The target is Protein costars from Dictyostelium discoideum: MDVDHEVKELVKFIKKLGTKGADGKYSVKYGVLFNDDDVANFFEALVGTLKAAKKRGIITFQGEILLQRVHDNVDVILLKDE

The starting binder is an antibody Fv, numbered sequentially along each chain: VH: EVQLVQSGAEVKKPGSSVKVSCKASGGTFSNYAISWVRQAPGQGLEWMGGIVPVYGLTNYAQKFQGRVTITADESTSTAYMELSSLRSEDTAVYYCARLDLEYYELDIWGQGTLVTVSS VL: NFMLTQPHSVSESPGKTVTISCTRSSGSFKNRYVYWYQQRPGSAPTTVIYRMNQRPSGVPDRFSGSIDSSSNSASLTISGLKTEDEADYYCQSADTRREIVVFGGGTKLTVL

Co-folded model of the target and the binder:
């Protein structure tokens, strides 16, 4: 799958599943993304897509890697809505 | 340049247990899991389970749940697989393999450890 | 859960092209990565295709991978067959939600 396409779809999922804070930025817990059925069906390698999006400055999250059961409560924050 | 080096071949009796080691050299386990895959003579590859050593997180294939225990010692960069209540059908080559947690690729394989369960 | 089904064996002459299929029993290969491993007798498996269609360094360009969404299958294609290509070939995918790895049953390639 095209990483550019995956990152664009990731932005849509973060907006769908997350909440918009007072700062105007969408945020969603990693566990919410990971456990969503549509996310699971769309992304073969969700962690890889998240890392690519972070490297591009589209999202941010604390740490280098997000693992189920360890990082479920880490916020994935949308930085660019385009 | 990371290599996975496994412990040597073992001959076991039915009903006993075996513990196979897998040492990583030339690197660390950061961002990786260690998976265990077995292959009975003339058969295909069968995933048994794995561990993320940094966090001690394990997951087991349903077939092996209750008989397999996977552990790791991060200080020695070594993972272990212990299979209990051995039967003759457990005779197989047991591989460890490094699983990339970003893309779920088995990118580095150990040399394999033959476990023979003789009745 | 899903299974990956491969033909048990395939054979073809040197210089010809062979295709090894890997069919997913449930759920779609669409948007899924597939990996192909080569295994010679007495040796550990080695990767020949990763992430659907990419070759590791050192793997000849006569090895290629593809996915056909309409048949829900992946294929390993080996062109210009050489006797050294005779080996067992496994496809592999993952169920990332359940954190499990799934292998196909393997295909013995004979080069006659």

The heavy chain meets a largely nonpolar patch of target Ala45, Ile65, Leu67 and Val70, with Lys51 nearby. The light chain pairs charges with target Asp37, Glu44 and Arg69 and hydrogen-bonds to exposed backbone. All structures and binding outcomes here are computed predictions; none comes from an experiment.

## Variant 1

The substitutions are heavy-chain Thr58→Pro / light-chain Arg32→Lys. Thr58 grazes target Arg69, while Arg32 forms a salt bridge with target Glu44 and hydrogen-bonds to the backbone of Ala40, Asn41 and Phe43.

Modeling suggests that the binder retains its affinity, and the starting design remains the baseline. The variant cannot be placed reliably, so its contacts are unknown. Lysine's positive charge may preserve the attraction to Glu44.

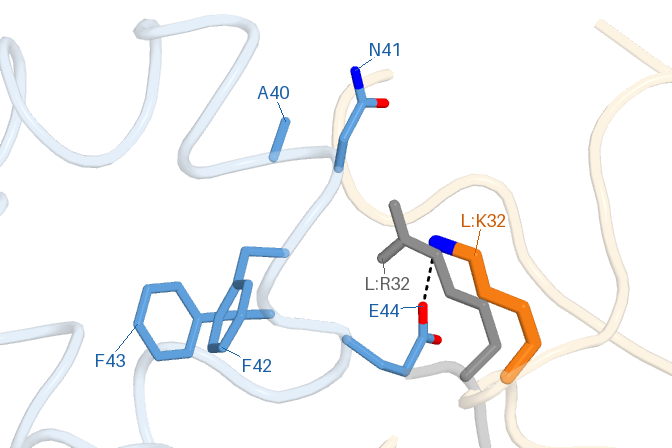
Light-chain Arg32→Lys, with the old side chain gray, the new one orange and target Ala40 through Glu44 blue. Each close-up shows one of several predicted models, with close polar atoms joined by dashes; the text counts only contacts that most of the models share.

## Variant 2

Next is heavy-chain Tyr55→Asn / heavy-chain Thr58→Asp / light-chain Arg97→Tyr. Tyr55 rests against target Leu67, Val70 and His71, and Thr58 lies by Arg69. Arg97 pairs with target Asp37 and bonds to the Asn35 backbone.

Relative to the baseline, predicted binding deteriorates, and the set is dropped. No dependable structure emerges. Losing the aromatic cover of Tyr55 or the charge of Arg97 could each be responsible.

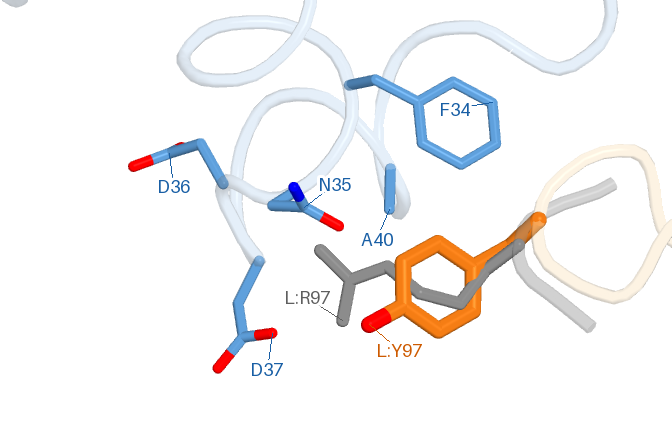
Light-chain Arg97→Tyr beside target Phe34, Asn35, Asp37 and Ala40.

## Variant 3

Light-chain Tyr33→His replaces a ring lying against target Glu44 and Ala45.

With histidine in place, computed binding is about the same, so the baseline stands. His33 leaves Ala45 but hydrogen-bonds to Glu44 through both side chain and backbone. Light-chain Arg32 meanwhile trades its Glu44 salt bridge for a backbone hydrogen bond, so gains and losses may cancel.

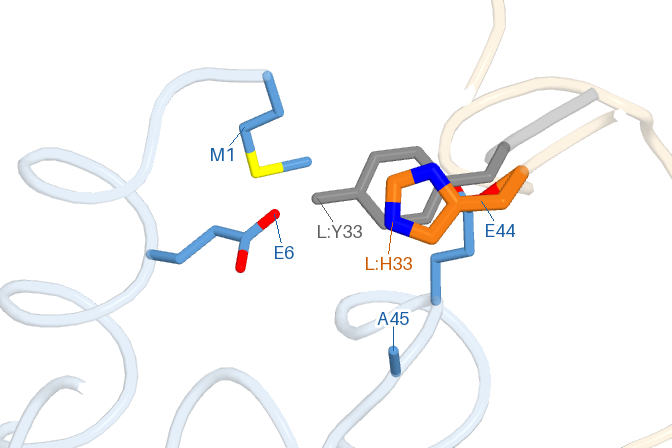
Light-chain Tyr33→His with target Met1, Glu6, Glu44 and Ala45.

## Variant 4

The heavy chain takes Ser30→Arg / Asn31→Asp / Asp100→Pro. Of the old residues, only Asn31 steadily touches the target, at Ile65.

This variant gains predicted affinity and becomes the baseline. None of the new residues holds a steady contact, but heavy-chain Leu101 now reaches target Leu67, heavy-chain Glu102 meets Val47, and the heavy-chain Thr58 backbone bonds to Arg69. Proline may stiffen CDR-H3 in a useful shape, though no substitution is isolated.

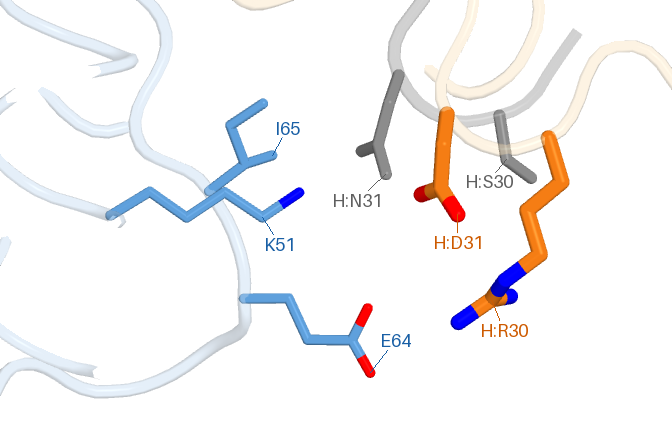
Heavy-chain Ser30→Arg / Asn31→Asp near target Lys51, Glu64 and Ile65.

## Variant 5

Light-chain Asn31→Met / Glu99→Tyr alters an asparagine touching target Met1 and a glutamate paired with target Arg69.

The pair lowers predicted affinity and is set aside. The new arrangement is too uncertain to read. Tyrosine cannot form the salt bridge, a plausible cost, although Met31 may contribute.

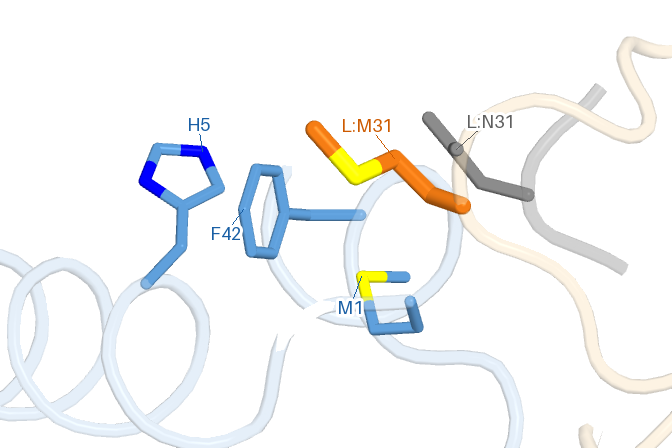
Light-chain Asn31→Met with target Met1, His5 and Phe42.

## Variant 6

Heavy-chain Leu99→Arg / light-chain Ala94→Ser changes two CDR3 residues, neither in regular contact with the target.

The computed outcome is an improvement, and both enter the baseline. Ser94 brushes target Glu44, and the light-chain Arg97 backbone gains a hydrogen bond to target Gln68. Arg99 makes no lasting contact, so any benefit from it presumably comes through loop shape or longer-range attraction to the target's acidic residues.

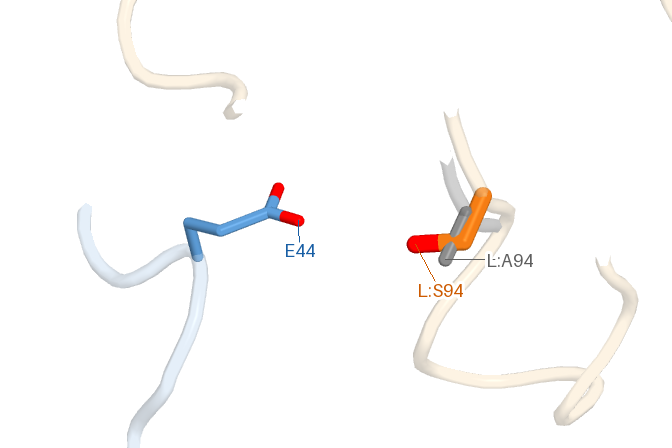
Light-chain Ala94→Ser beside target Glu44.

## Variant 7

Heavy-chain Leu106→Phe enlarges a CDR-H3 residue that has no stable contact with the target.

Modeling suggests that the binder gains affinity, and Phe106 is carried forward. It also stays off the target, so contacts do not explain the gain. The ring might support the loop from within the antibody.

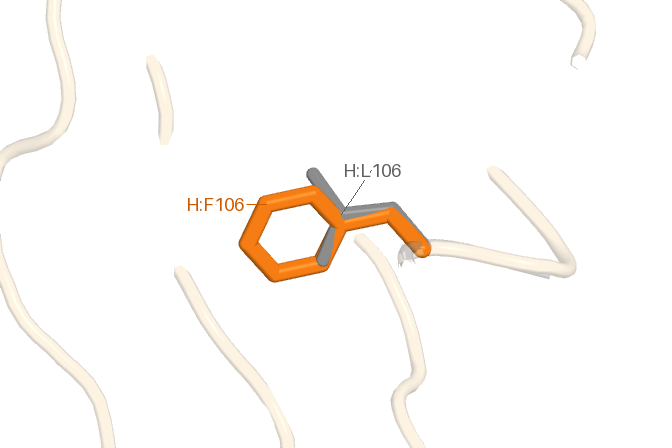
Heavy-chain Leu106→Phe, with no target residue close enough to draw.

## Variant 8

This variant carries heavy-chain Leu57→Arg / light-chain Arg32→His. Leu57 lies against target Arg69 and Val70; Arg32 holds target Glu44 and the Ala40 and Asn41 backbone.

Against the baseline, predicted binding deteriorates sharply, and neither is kept. Arg57 bonds to the target Gln68 backbone but leaves Val70 and puts positive charge beside Arg69. His32 hydrogen-bonds to Glu44, without arginine's salt bridge or backbone bonds. CDR-H3 also loses packing. Repulsion and lost anchoring probably combine.

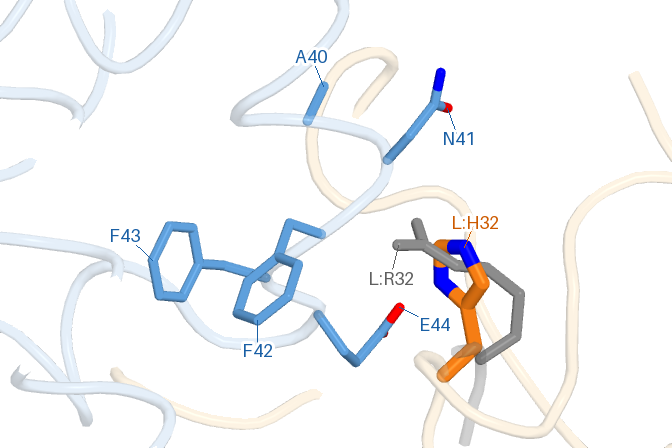
Light-chain Arg32→His alongside target Ala40 through Glu44.

## Variant 9

The set is heavy-chain Leu101→Glu / light-chain Arg32→Asn / light-chain Thr96→Ala. Leu101 covers target Ile65 and Leu67, Arg32 pairs with Glu44, and Thr96 skims Glu44 and Gln68.

With these in place, modeled binding is far weaker, and the baseline holds. There is no trustworthy structure to inspect. A carboxylate facing nonpolar residues and the missing Arg32 salt bridge are both likely penalties.

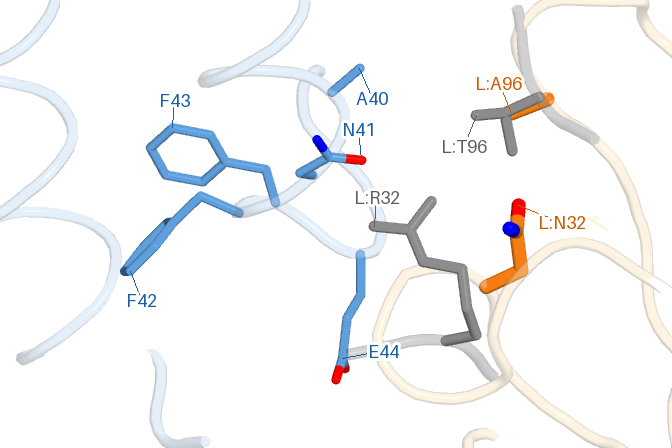
Light-chain Arg32→Asn / Thr96→Ala with target Ala40 through Glu44.

## Variant 10

Light-chain Ser94→Ala restores the starting residue where serine lightly touches target Glu44.

The variant roughly keeps its predicted affinity, and Ser94 stays in the baseline. Ala94 makes no steady contact, and heavy-chain Glu102 slips off target Ile65. The hydroxyl seems dispensable, which points to heavy-chain Arg99 as the likelier source of the gain in variant 6.

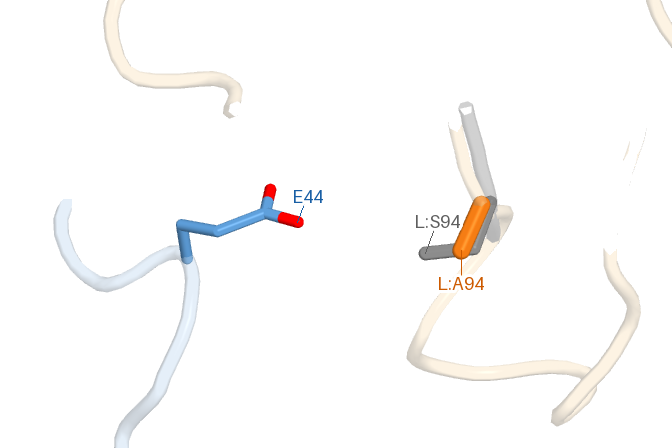
Light-chain Ser94→Ala next to target Glu44.

## Variant 11

The light chain takes Ser94→Arg / Arg97→Thr. Ser94 grazes target Glu44, while Arg97 engages target Asn35, Asp37, Ala40 and Gln68.

The pair greatly lowers computed affinity and is discarded. Arg94 forms a salt bridge with Glu44 and bonds to its backbone, but Thr97 only brushes the surface, and CDR-H3 loses some packing. The new charge pair apparently cannot repay those losses; the bulk of Arg94 may itself shift the interface.

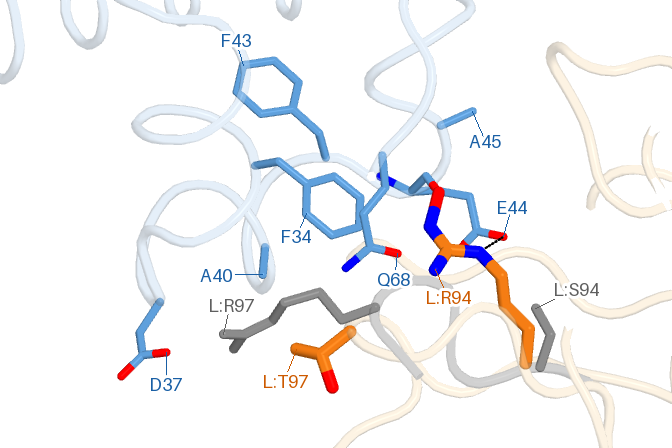
Light-chain Ser94→Arg / Arg97→Thr among target Phe34, Asp37, Ala40, Glu44 and Gln68.

## Variant 12

Heavy-chain Arg99→Leu / heavy-chain Phe106→Leu / light-chain Met52→Glu combines two reversions with a CDR-L2 change. None of the outgoing residues consistently touches the target.

The predicted outcome is a large loss, leaving the baseline unchanged. Glu52 bonds to the target Met1 backbone and heavy-chain Asp31 pairs with Lys51. However, heavy-chain Glu102 leaves target Val47 and Ile65, and heavy-chain Thr58 releases Arg69. This fits an indirect role for Arg99 and Phe106, though Glu52 may share the blame.

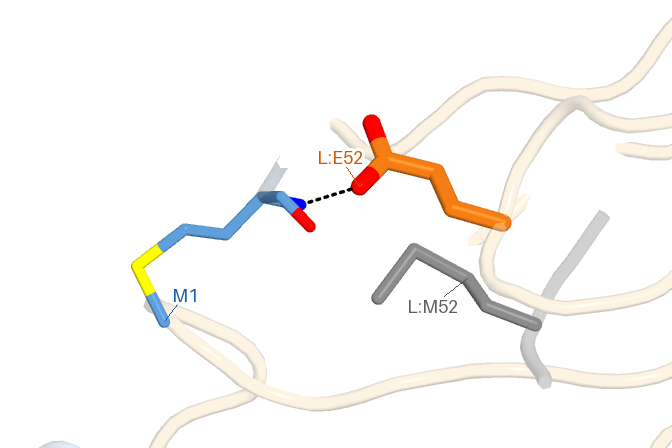
Light-chain Met52→Glu near target Met1.

## Variant 13

Heavy-chain Arg99→Asn / light-chain Arg98→Lys replaces two arginines with no persistent target contacts.

Modeling suggests that the binder loses affinity, so both arginines stay. Neither replacement engages the target. Light-chain Thr96 gains a hydrogen bond to Glu44, but heavy-chain Glu102 loses target Gly48 and Ile65, and heavy-chain Tyr103 loses Ala45. Arg99 may help position CDR-H3, although the lysine's effect is not separated.

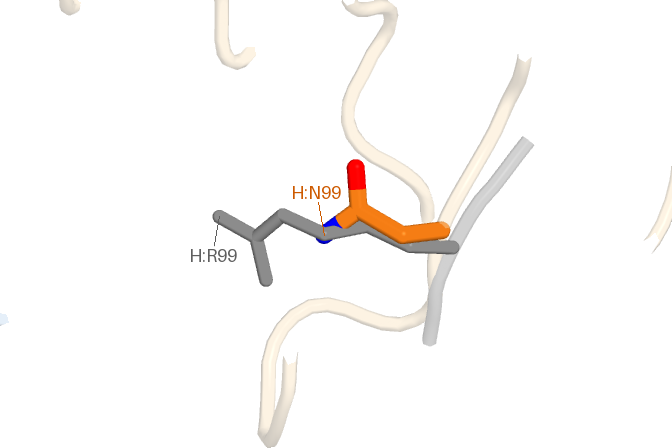
Heavy-chain Arg99→Asn, with no target residue within drawing range.

## Variant 14

The substitutions are heavy-chain Glu102→Gln / light-chain Ser94→Lys. Glu102 forms a salt bridge with target Lys51 and lies against Val47, Gly48 and Ile65. Ser94 just reaches target Glu44.

Relative to the baseline, predicted binding deteriorates severely, and the pair is dropped. Gln102 keeps Val47 and Gly48 but loses Lys51 and Ile65. Lys94 bonds to the Glu44 backbone, while light-chain Arg32 loses its bond to target Ala40. The missing salt bridge is a likely cause, and crowding at position 94 may add to it.

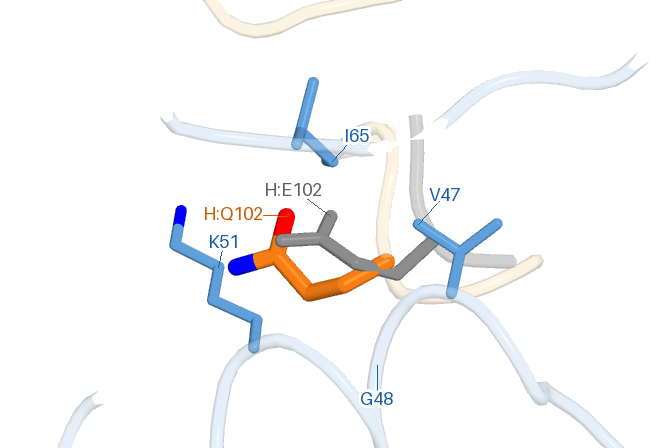
Heavy-chain Glu102→Gln with target Val47, Gly48, Lys51 and Ile65.

## The resulting design

The best design is variant 7: VH: EVQLVQSGAEVKKPGSSVKVSCKASGGTFRDYAISWVRQAPGQGLEWMGGIVPVYGLTNYAQKFQGRVTITADESTSTAYMELSSLRSEDTAVYYCARRPLEYYEFDIWGQGTLVTVSS VL: NFMLTQPHSVSESPGKTVTISCTRSSGSFKNRYVYWYQQRPGSAPTTVIYRMNQRPSGVPDRFSGSIDSSSNSASLTISGLKTEDEADYYCQSSDTRREIVVFGGGTKLTVL

It carries heavy-chain Ser30→Arg / Asn31→Asp / Leu99→Arg / Asp100→Pro / Leu106→Phe and light-chain Ala94→Ser. Its predicted binding is far better than the starting design's, with moderate confidence in the modeled interface.

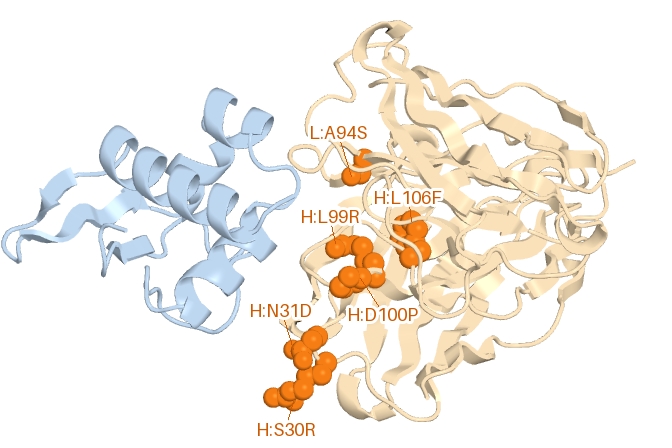
The final complex, with the target pale blue, the binder pale orange and side chains that differ from the start as orange spheres.

## What this target wants

The predictions favor nonpolar or aromatic side chains at heavy-chain 55, 57 and 101, covering target Ile65, Leu67 and Val70. Around them they favor complementary charges: heavy-chain Glu102 for target Lys51, light-chain Glu99 for Arg69, light-chain Arg97 for Asp37, and light-chain Arg32 (possibly lysine) for Glu44. These preferences are inferred from combined substitutions.

The predicted gains come from sets of residues with little direct contact, so the CDR-H3 combination of Arg99, Pro100 and Phe106 appears worth keeping, perhaps as loop support. Light-chain 33 tolerates tyrosine or histidine, and light-chain 94 alanine or serine.

The predictions argue against an acid facing the nonpolar patch, a positive charge beside target Arg69, long basic residues at light-chain 94, and giving up the charged anchors for new contacts elsewhere.